# Designing a nanobody against a Bacteroides protein

A methionine on a surface loop offers its flexible, hydrophobic side chain to the starting nanobody, whose framework and binding loops gather around it. It belongs to the target, a putative transcriptional regulator from Bacteroides thetaiotaomicron, possibly represented here by a single domain. All structures and binding effects below are computed and would need confirming by experiment.

Target sequence: MKDSTLQKLIDDLQQAVHTFFCTIDTGYVYPDEISGINHDIYSQINKLYDRQEEVMTTDQEAALCLALLMGYSVSMYANPEDEEKRKSVLVHSHRVLNSLPSSSLKHQLQDQLLKME

Starting nanobody: QVQLQESGGGLVQAGGSLRLSCAASGNTSNIAYSGWYRQAPGKEREFVASIIRSGATEYADSVKGRFTISRDNAKNTVYLQMNSLKPEDTAVYYCAVLKKELGGTPTLDSYWGQGTQVTVSS

Co-folded model of the target and the binder:
Amino acid sequence: MKDSTLQKLIDDLQQAVHTFFCTIDTGYVYPDEISGINHDIYSQINKLYDRQEEVMTTDQEAALCLALLMGYSVSMYANPEDEEKRKSVLVHSHRVLNSLPSSSLKHQLQDQLLKME
Amino acid sequence: QVQLQESGGGLVQAGGSLRLSCAASGNTSNIAYSGWYRQAPGKEREFVASIIRSGATEYADSVKGRFTISRDNAKNTVYLQMNSLKPEDTAVYYCAVLKKELGGTPTLDSYWGQGTQVTVSS
């Protein structure tokens, strides 16, 4: 039950970031929708972050880290503790990366980390 | 990659005006979004205004009609003209940009300034 819910949070956050990128890149939406989409990303970051100890596999752990980093890279909403959270996810991501076999997921996580550091 | 510096904050009486500036330096290519956010003590950071590459703008309801965001691409600077200021506008104002990063899968990365204090006295 919780594993399927955690995976949905991971997938939803990645999709939300992709949607936001497309919205900004194409410019086809009304501007007042942009802040709302971005605020929803922040909400999803917090939900996923609070449940990160629920990961069951290294692949899910890596996907969770990737989703959080993607969210943090675009989120315009933050409280003072969010910088500490972001830094902890960066550290966590590097640790997970070292244990991953060669895969699309590993390459995606590597690329995301390089862009944020 | 991108450094942002806010300026123009200060102390002003209610009803007054201020103009904030956000100067971008470094690798400023492919900035797709520029925005202003503010944070008052003990509150969450909140959206104020934004401008995207096309020039379209968005404003928080609390500032519509009083604040105007604008951009000077030649100077890589974004402005926030704040008129009819109220004590509830008191906050640290932050500028932020989202830059499109090319390579692999294209992504957006955020960059933030350190903030400038705006204090509106009654």
């Amino acid at each position: 039950m919780k594993d399927s819910t955690l995976q949905k949070l991971i997938d939803d956050l990645q999709q939300a970031v992709h949607t936001f990128f497309c919205t900004i890149d194409t410019g086809y939406v009304y501007p007042d929708e942009i802040s709302g989409i971005n605020h929803d990303i922040y909400s999803q970051i917090n939900k996923l972050y609070d449940r990160q100890e629920e990961v069951m596999t290294t692949d899910q752990e890596a996907a969770l880290c990737l989703a959080l980093l993607m969210g943090y890279s675009v989120s315009m909403y933050a409280n003072p503790e969010d910088e500490e959270k972001r830094k902890s996810v960066l550290v966590h991501s590097h640790r997970v990366l070292n244990s991953l076999p060669s895969s699309s997921l590993k390459h995606q996580l590597q690329d995301q980390l390089l862009k944020m550091e | 990659q991108v450094q942002l510096q806010e300026s123009g904050g200060g102390l002003v009486q209610a009803g007054g005006s201020l103009r904030l500036s956000c100067a971008a330096s470094g690798n400023t290519s492919n900035i797709a979004y520029s925005g202003w956010y503010r944070q008052a003590p003990g509150k969450e950071r909140e959206f104020v205004a934004s401008i995207i590459r096309s020039g379209a703008t968005e404003y928080a309801d609390s500032v519509k009609g009083r604040f105007t965001i604008s951009r000077d691409n030649a100077k890589n600077t974004v402005y926030l003209q704040m008129n009819s200021l109220k004590p509830e506008d008191t906050a640290v104002y932050y500028c932020a940009v989202l830059k499109k990063e090319l390579g692999g899968t294209p992504t957006l990365d955020s960059y933030w300034g350190q903030g400038t204090q705006v204090t509106v006295s009654s």

Numbering runs sequentially along each chain rather than following an antibody scheme. Every substitution is in the binder, and each round is compared with the current lead, initially the starting design.

## CDR1 and CDR3

Round 1. What follows from Y33->S in CDR1 and T107->K in CDR3?

Result: The variant is predicted to bind worse, and no reliable pose emerges. Binder Y33 packs against target I34 and M76, which serine is probably too small to cover. Binder T107 rests on target K115, where another lysine could be repelled. Either substitution may be responsible.

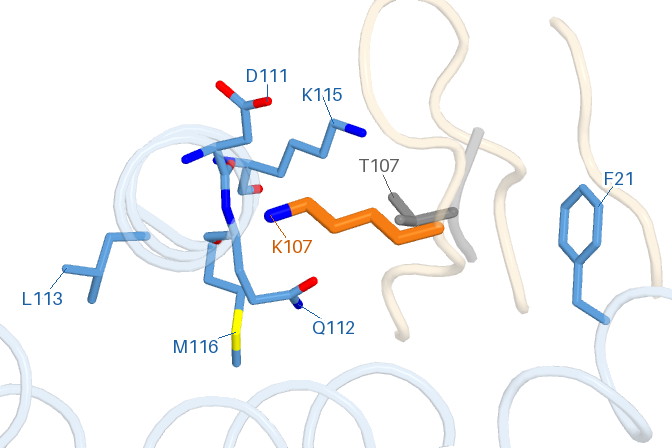
T107->K overlaid on the earlier pose near target F21, Q112 and K115, with the old side chain gray, the new one orange and target residues blue. Each close-up shows one of several predicted models, with close polar atoms joined by dashes; the discussion ignores those that don't recur across predictions.

Round 2. How does Y33->F fare with S110->R in CDR3?

Result: The modelled interaction gets weaker, and the pose is uncertain. Phenylalanine retains the ring at position 33, dropping only the hydroxyl. Binder S110 hydrogen-bonds to the backbone of target S73, a close approach that may not accommodate a long arginine.

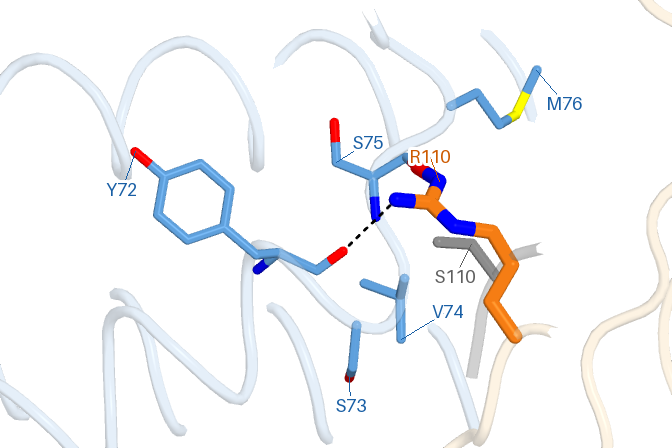
S110->R beside target Y72 through M76.

Round 3. What about G103->T and S110->Y, both in CDR3?

Result: This pair underperforms in silico, without a dependable pose. Binder G103 makes no lasting target contact, though threonine could restrict the loop's shape. Tyrosine, like arginine, may be too bulky to replace serine against target S73.

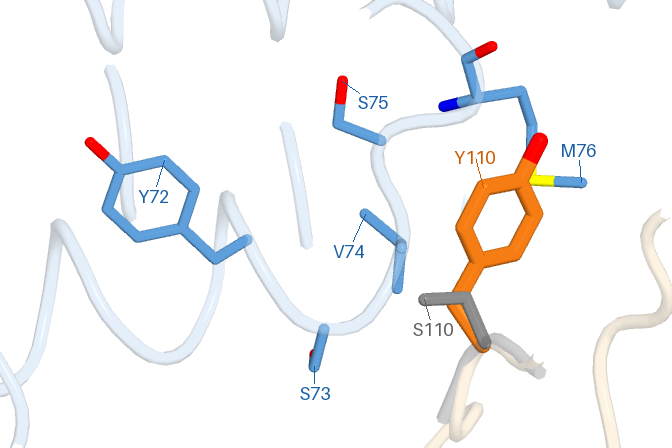
S110->Y overlaid on the earlier pose near target Y72 through M76.

Round 4. How do the CDR3 substitutions A96->M and L108->N affect the design?

Result: They are expected to reduce affinity, and the binder cannot be placed reliably. Binder L108 lies against target F20, F21, I24 and V74, a hydrophobic patch that would poorly repay burying an amide. Binder A96 only grazes target M76, but methionine may overfill that space.

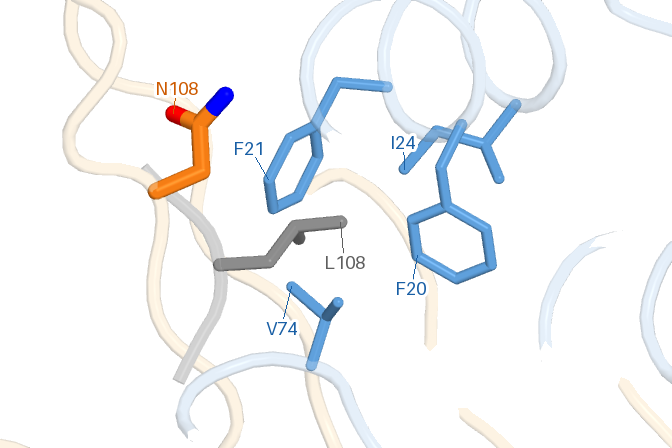
L108->N with target F20, F21, I24 and V74.

Round 5. What happens with A32->W in CDR1 and S110->N in CDR3?

Result: The variant is a better predicted binder and becomes the current lead. Where alanine touches only target I24, tryptophan also reaches F21 and D25. Asparagine keeps the backbone-to-backbone bond with target S73 and hydrogen-bonds to the main chain of Y72, S73 and S75. Both plausibly help, although binder L108 loses contact with target V74.

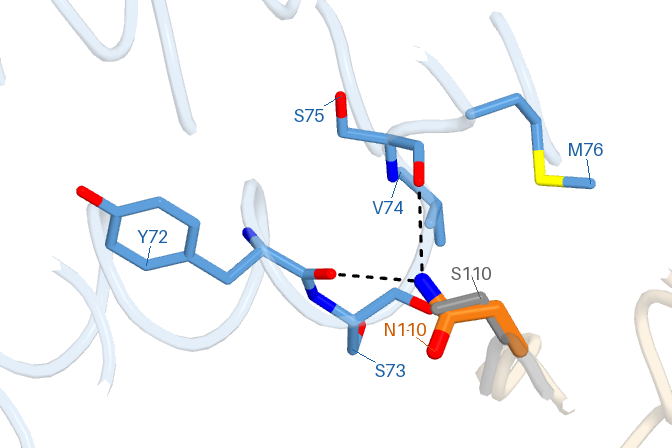
S110->N beside target Y72, S73, V74, S75 and M76.

## CDR2 and the other binding loops

Round 6. What is the effect of E58->S in CDR2 with N110->D?

Result: The pair is expected to reduce affinity sharply, leaving no trustworthy pose. Binder E58 hydrogen-bonds to target S35 and the D32 backbone. Serine would remove a like charge near D32 but probably falls short of those partners. Aspartate at 110 lacks asparagine's side-chain donor and could face backbone carbonyls with a negative charge.

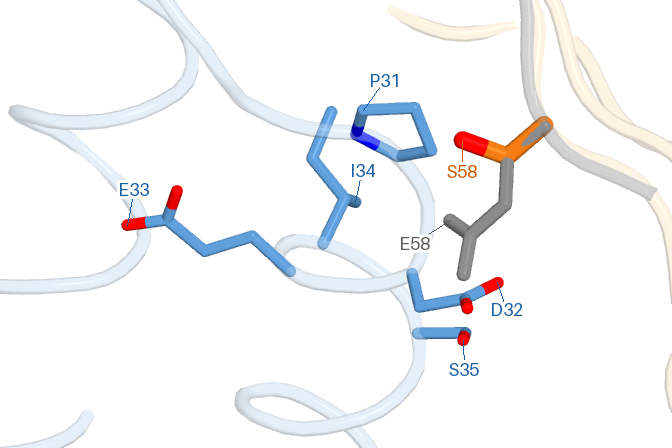
E58->S overlaid on the earlier pose near target P31 through S35.

Round 7. And I52->S in CDR2 with N110->T?

Result: This is a much poorer predicted binder, with an unresolved pose. Binder I52 packs on target I34, a hydrophobic contact that serine is ill suited to keep. Threonine is shorter than asparagine and probably cannot span the same stretch of target backbone. The two effects cannot be separated.

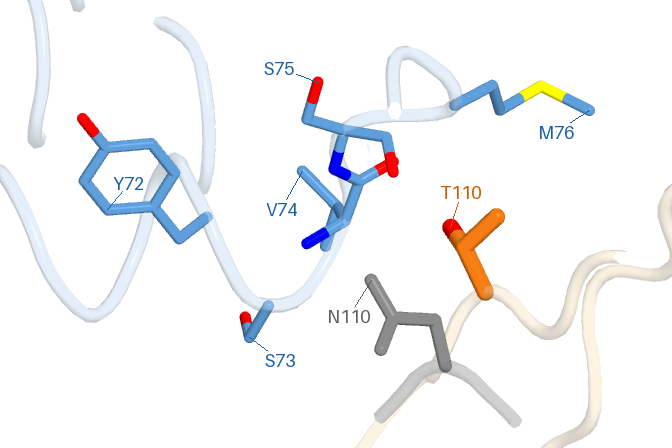
N110->T beside target Y72 through M76.

Round 8. How does W32->F perform alongside T107->W?

Result: The combination underperforms in silico. Phenylalanine keeps target I24 but loses F21 and D25, while tryptophan at 107 replaces threonine's hydrogen bond to target K115 with packing. Binder E58 also loses some contact with target S35. New packing elsewhere, on target P31, V74 and A78, apparently does not compensate.

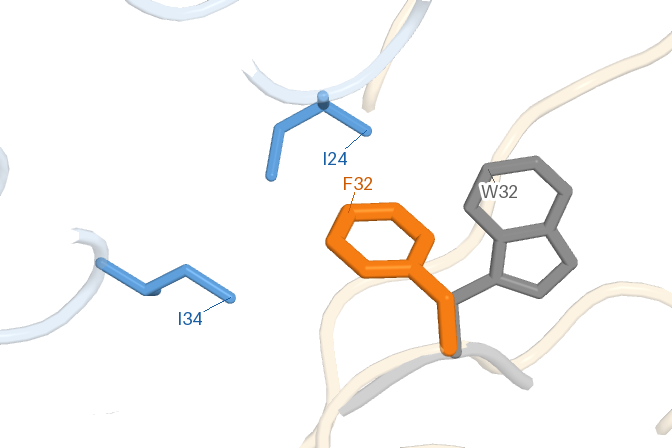
W32->F near target I24 and I34, with the earlier binder overlaid on the new pose.

## Around target K115 and M76

Round 9. What does D109->L in CDR3 do alone?

Result: It is expected to enhance affinity, and the variant takes over as the current lead. Aspartate only brushes target S73 and K115, whereas leucine packs on K115. The backbones of binder G103 and T105 also gain hydrogen bonds to that lysine. Lysine has a long hydrocarbon stem, and covering it may help position the whole loop.

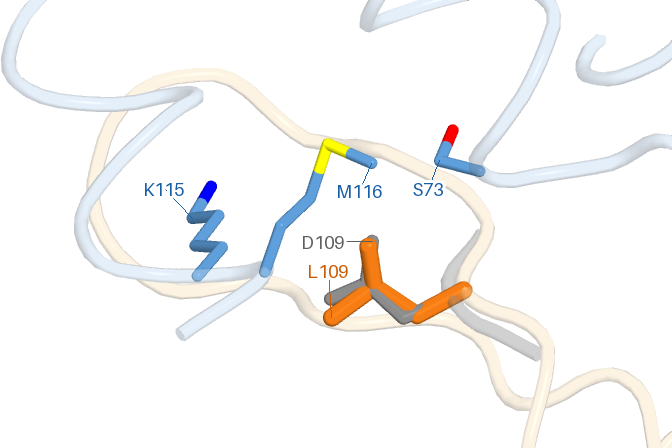
D109->L near target S73, K115 and M116.

Round 10. What comes of Y33->L with L98->K in CDR3?

Result: The modelled interaction gets far weaker, and no convincing pose is found. Binder L98 sits among target F20, V74 and M76, where lysine would probably bury an unpaired charge. Leucine at 33 also gives up the ring lying against target I34 and M76.

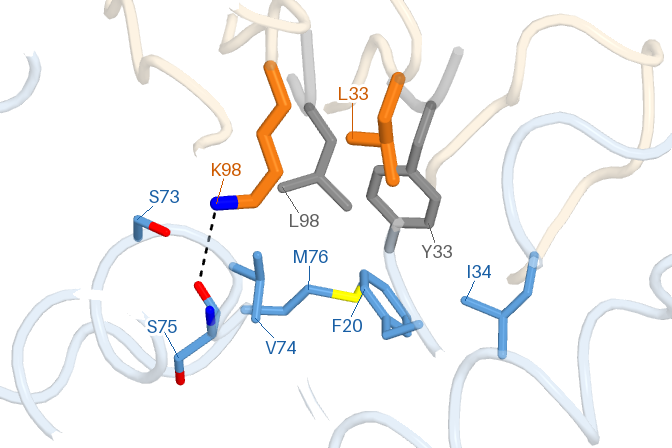
L98->K and Y33->L with target F20, I34, V74 and M76.

Round 11. How does the design respond to A96->N?

Result: It is predicted to bind much worse. In the current lead, binder A96 packs on target M76, which asparagine hardly reaches. Binder L98 also loses M76, and binder N110 loses its bond to the target Y72 backbone. A larger, polar group here seems to unsettle the neighbouring contacts.

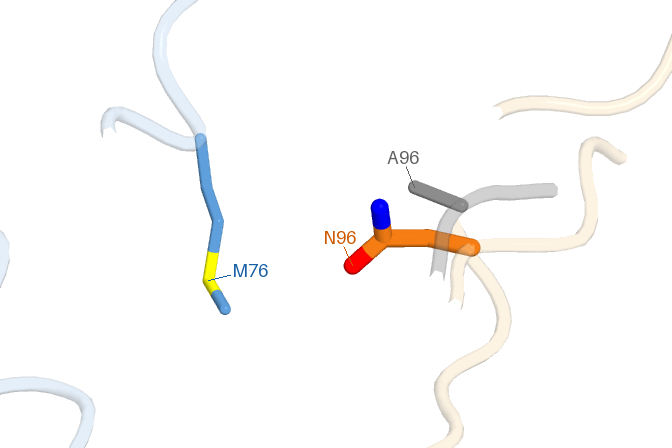
A96->N beside target M76.

## CDR3 along the target helices

Round 12. What do T107->R and L108->F do together?

Result: They outperform the current lead in silico, and both are carried forward. Threonine makes only glancing contacts, while arginine packs on target M70 and K115 and hydrogen-bonds to Q112. Phenylalanine trades leucine's contacts with target F20 and V74 for I24, keeping F21 and the backbone bond to S73. Arginine's reach and the ring's broad face could each contribute.

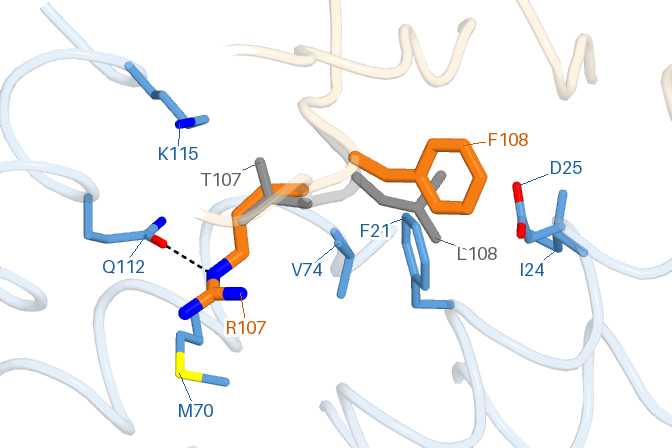
L108->F and T107->R with target F21, I24, M70, Q112 and K115.

Round 13. How do G103->L and F108->V compare?

Result: They make a poorer predicted binder. Position 103 keeps its backbone bond to target K115. Valine still touches target F21 and I24 and adds V74, but the backbone bond to S73 disappears, and binder W32 loses target D25. The smaller, branched residue may seat the loop differently, though losing glycine could also matter.

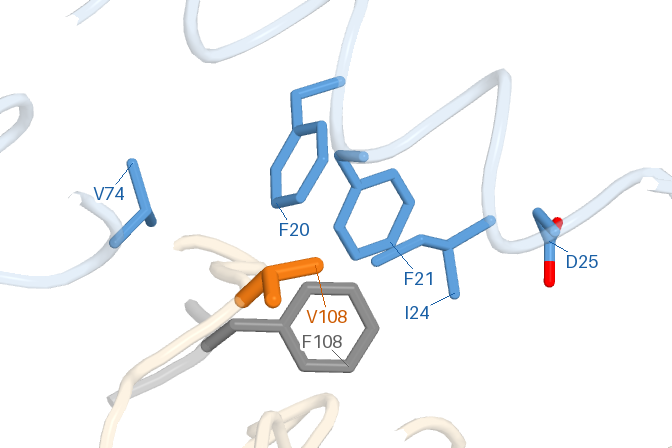
F108->V with target F20, F21, I24, D25 and V74.

Round 14. What changes with K100->R in CDR3?

Result: The substitution is expected to reduce affinity. Both side chains pack on target F21 and form a salt bridge with D25, and the only listed gain is binder A56 touching target P31. The contacts do not explain this outcome.

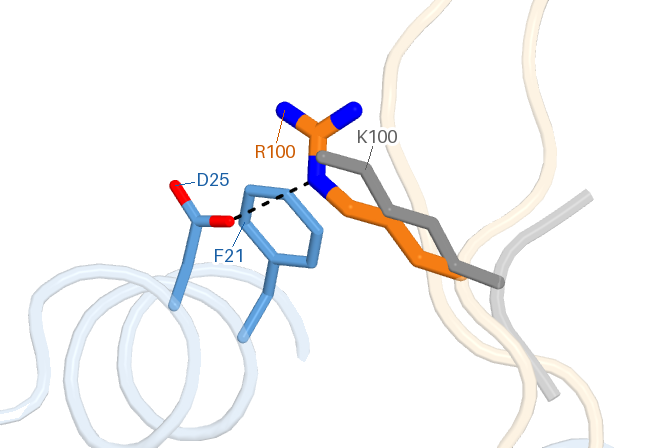
K100->R beside target F21 and D25.

Round 15. What follows from G104->S in CDR3 with F108->Y?

Result: The variant underperforms badly in silico. Tyrosine gains a hydrogen bond to target D25 but loses the backbone bond to S73. Glycine's faint contacts with target D111 and K115 vanish with serine. Binder K100 and P106 leave target F21, and binder G103 releases K115. Either substitution could have displaced the loop.

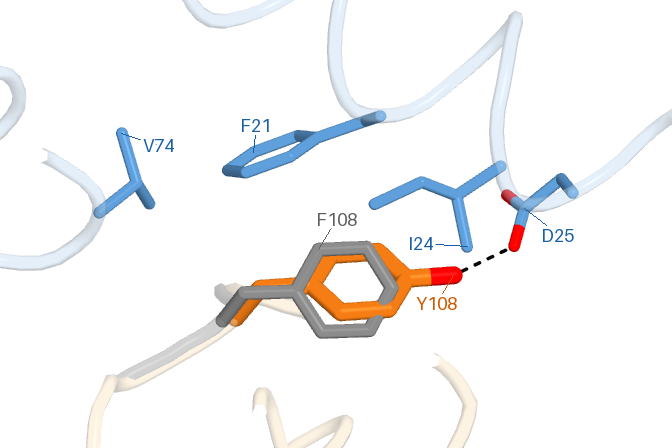
F108->Y with target F21, I24, D25 and V74.

Round 16. What is the effect of L109->A?

Result: The modelled interaction gets much weaker. Alanine gives up leucine's packing on target K115 and merely skims S73, and the backbone bond from binder G103 to K115 goes too. Together with round 9, this suggests that leucine's hydrophobic bulk matters, beyond simply removing aspartate's charge.

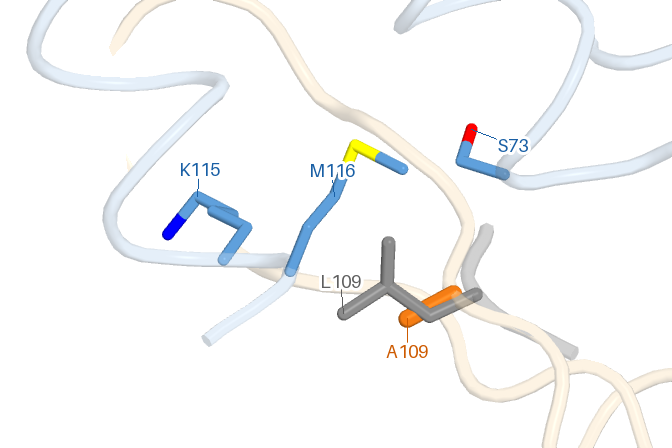
L109->A near target S73, K115 and M116.

Round 17. How do L98->I and E101->W, both in CDR3, fare?

Result: The pair is predicted to bind far worse. Isoleucine keeps target F20 and M76 but misses V74. Binder E101 lies against the oppositely charged target K115, whereas tryptophan finds no stable partner, and the G103 bond to K115 is lost again. Altered branching and the lost acid are both plausible causes.

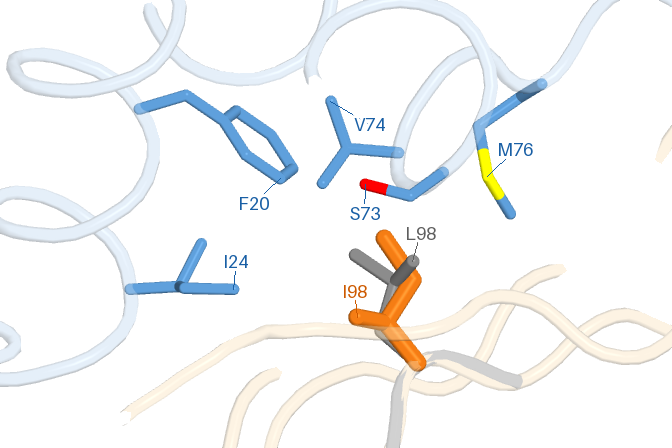
L98->I with target F20, I24, V74 and M76.

## Contacts at target I24 and S73

Round 18. What does W32->Y do in CDR1?

Result: This better predicted binder becomes the current lead. Both rings pack on target I24 and D25. With tyrosine, binder I52 additionally reaches target G27 and binder F108 reaches D25, although binder D61 approaches the like-charged target D32. The smaller ring may let its neighbours settle closer.

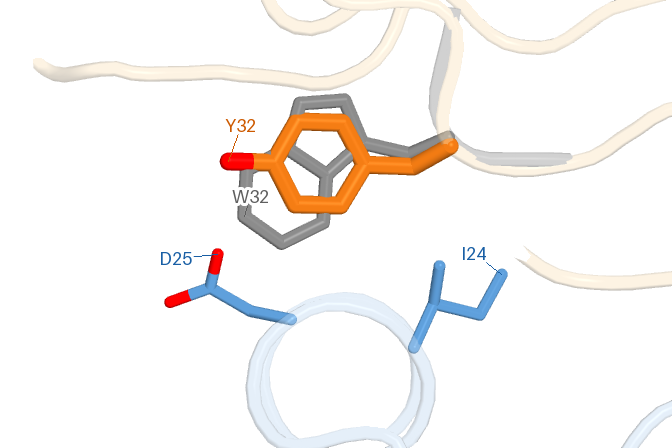
W32->Y beside target I24 and D25.

Round 19. What happens with N110->S, which restores the starting residue?

Result: The modelled interaction gets weaker. Serine keeps the bonds to target S73 and touches V74, but loses the backbone bonds to Y72 and S75 and the packing on M76. Binder I52 also loses target G27 and I34. This single substitution supports asparagine's own contribution, probably through its longer hydrogen-bonding reach.

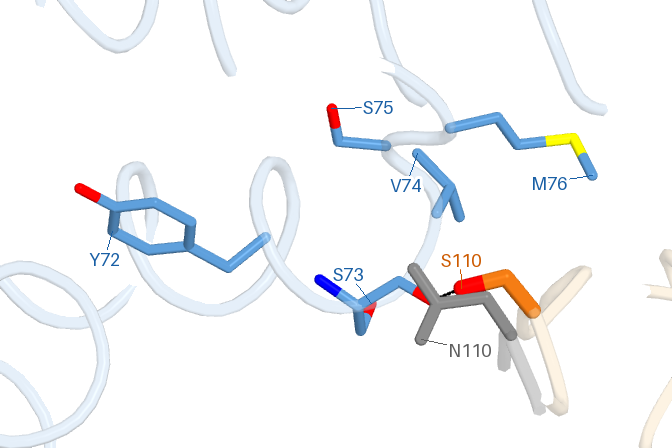
N110->S beside target Y72, S73, V74, S75 and M76.

## What the target asks of a binder

The best design overall comes from round 18 and carries A32->Y, T107->R, L108->F, D109->L and S110->N. It is predicted to bind far better than the start, with a confidently modelled interface.

Final nanobody: QVQLQESGGGLVQAGGSLRLSCAASGNTSNIYYSGWYRQAPGKEREFVASIIRSGATEYADSVKGRFTISRDNAKNTVYLQMNSLKPEDTAVYYCAVLKKELGGTPRFLNYWGQGTQVTVSS

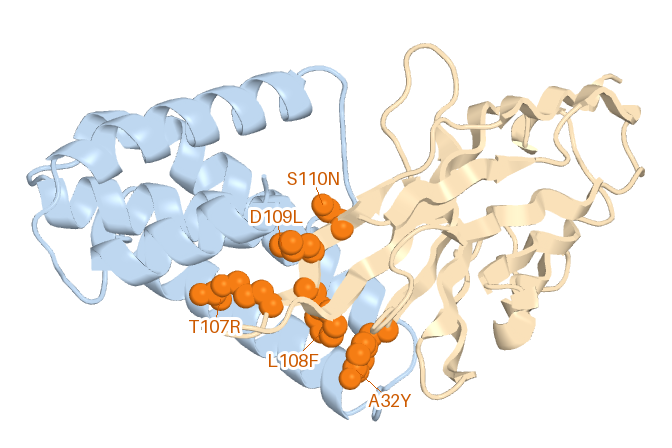
The whole final complex, with the target pale blue, the binder pale orange and side chains that differ from the start as orange spheres.

The predictions favor hydrophobic cover for target F20, F21, I24, V74 and M76, supplied by binder Y33, a small A96, L98 and F108. At binder position 32 they favor tyrosine against target I24 and D25. Around target K115 they favor leucine at 109, with backbone bonds from binder G103 and T105.

For polar contacts, the predictions favor asparagine at 110 against the backbone of target Y72, S73 and S75, and lysine over arginine at 100 opposite target D25. Binder R107 near target Q112, E58 at S35 and I52 on I34 also belong to the favored design, though none is tested alone.

The predictions argue most directly against asparagine at 96, alanine or aspartate at 109, and serine at 110. With the caution owed to paired substitutions, they also discourage polar or charged side chains at 98 and 108, bulky ones at 110, and replacing the CDR3 glycines.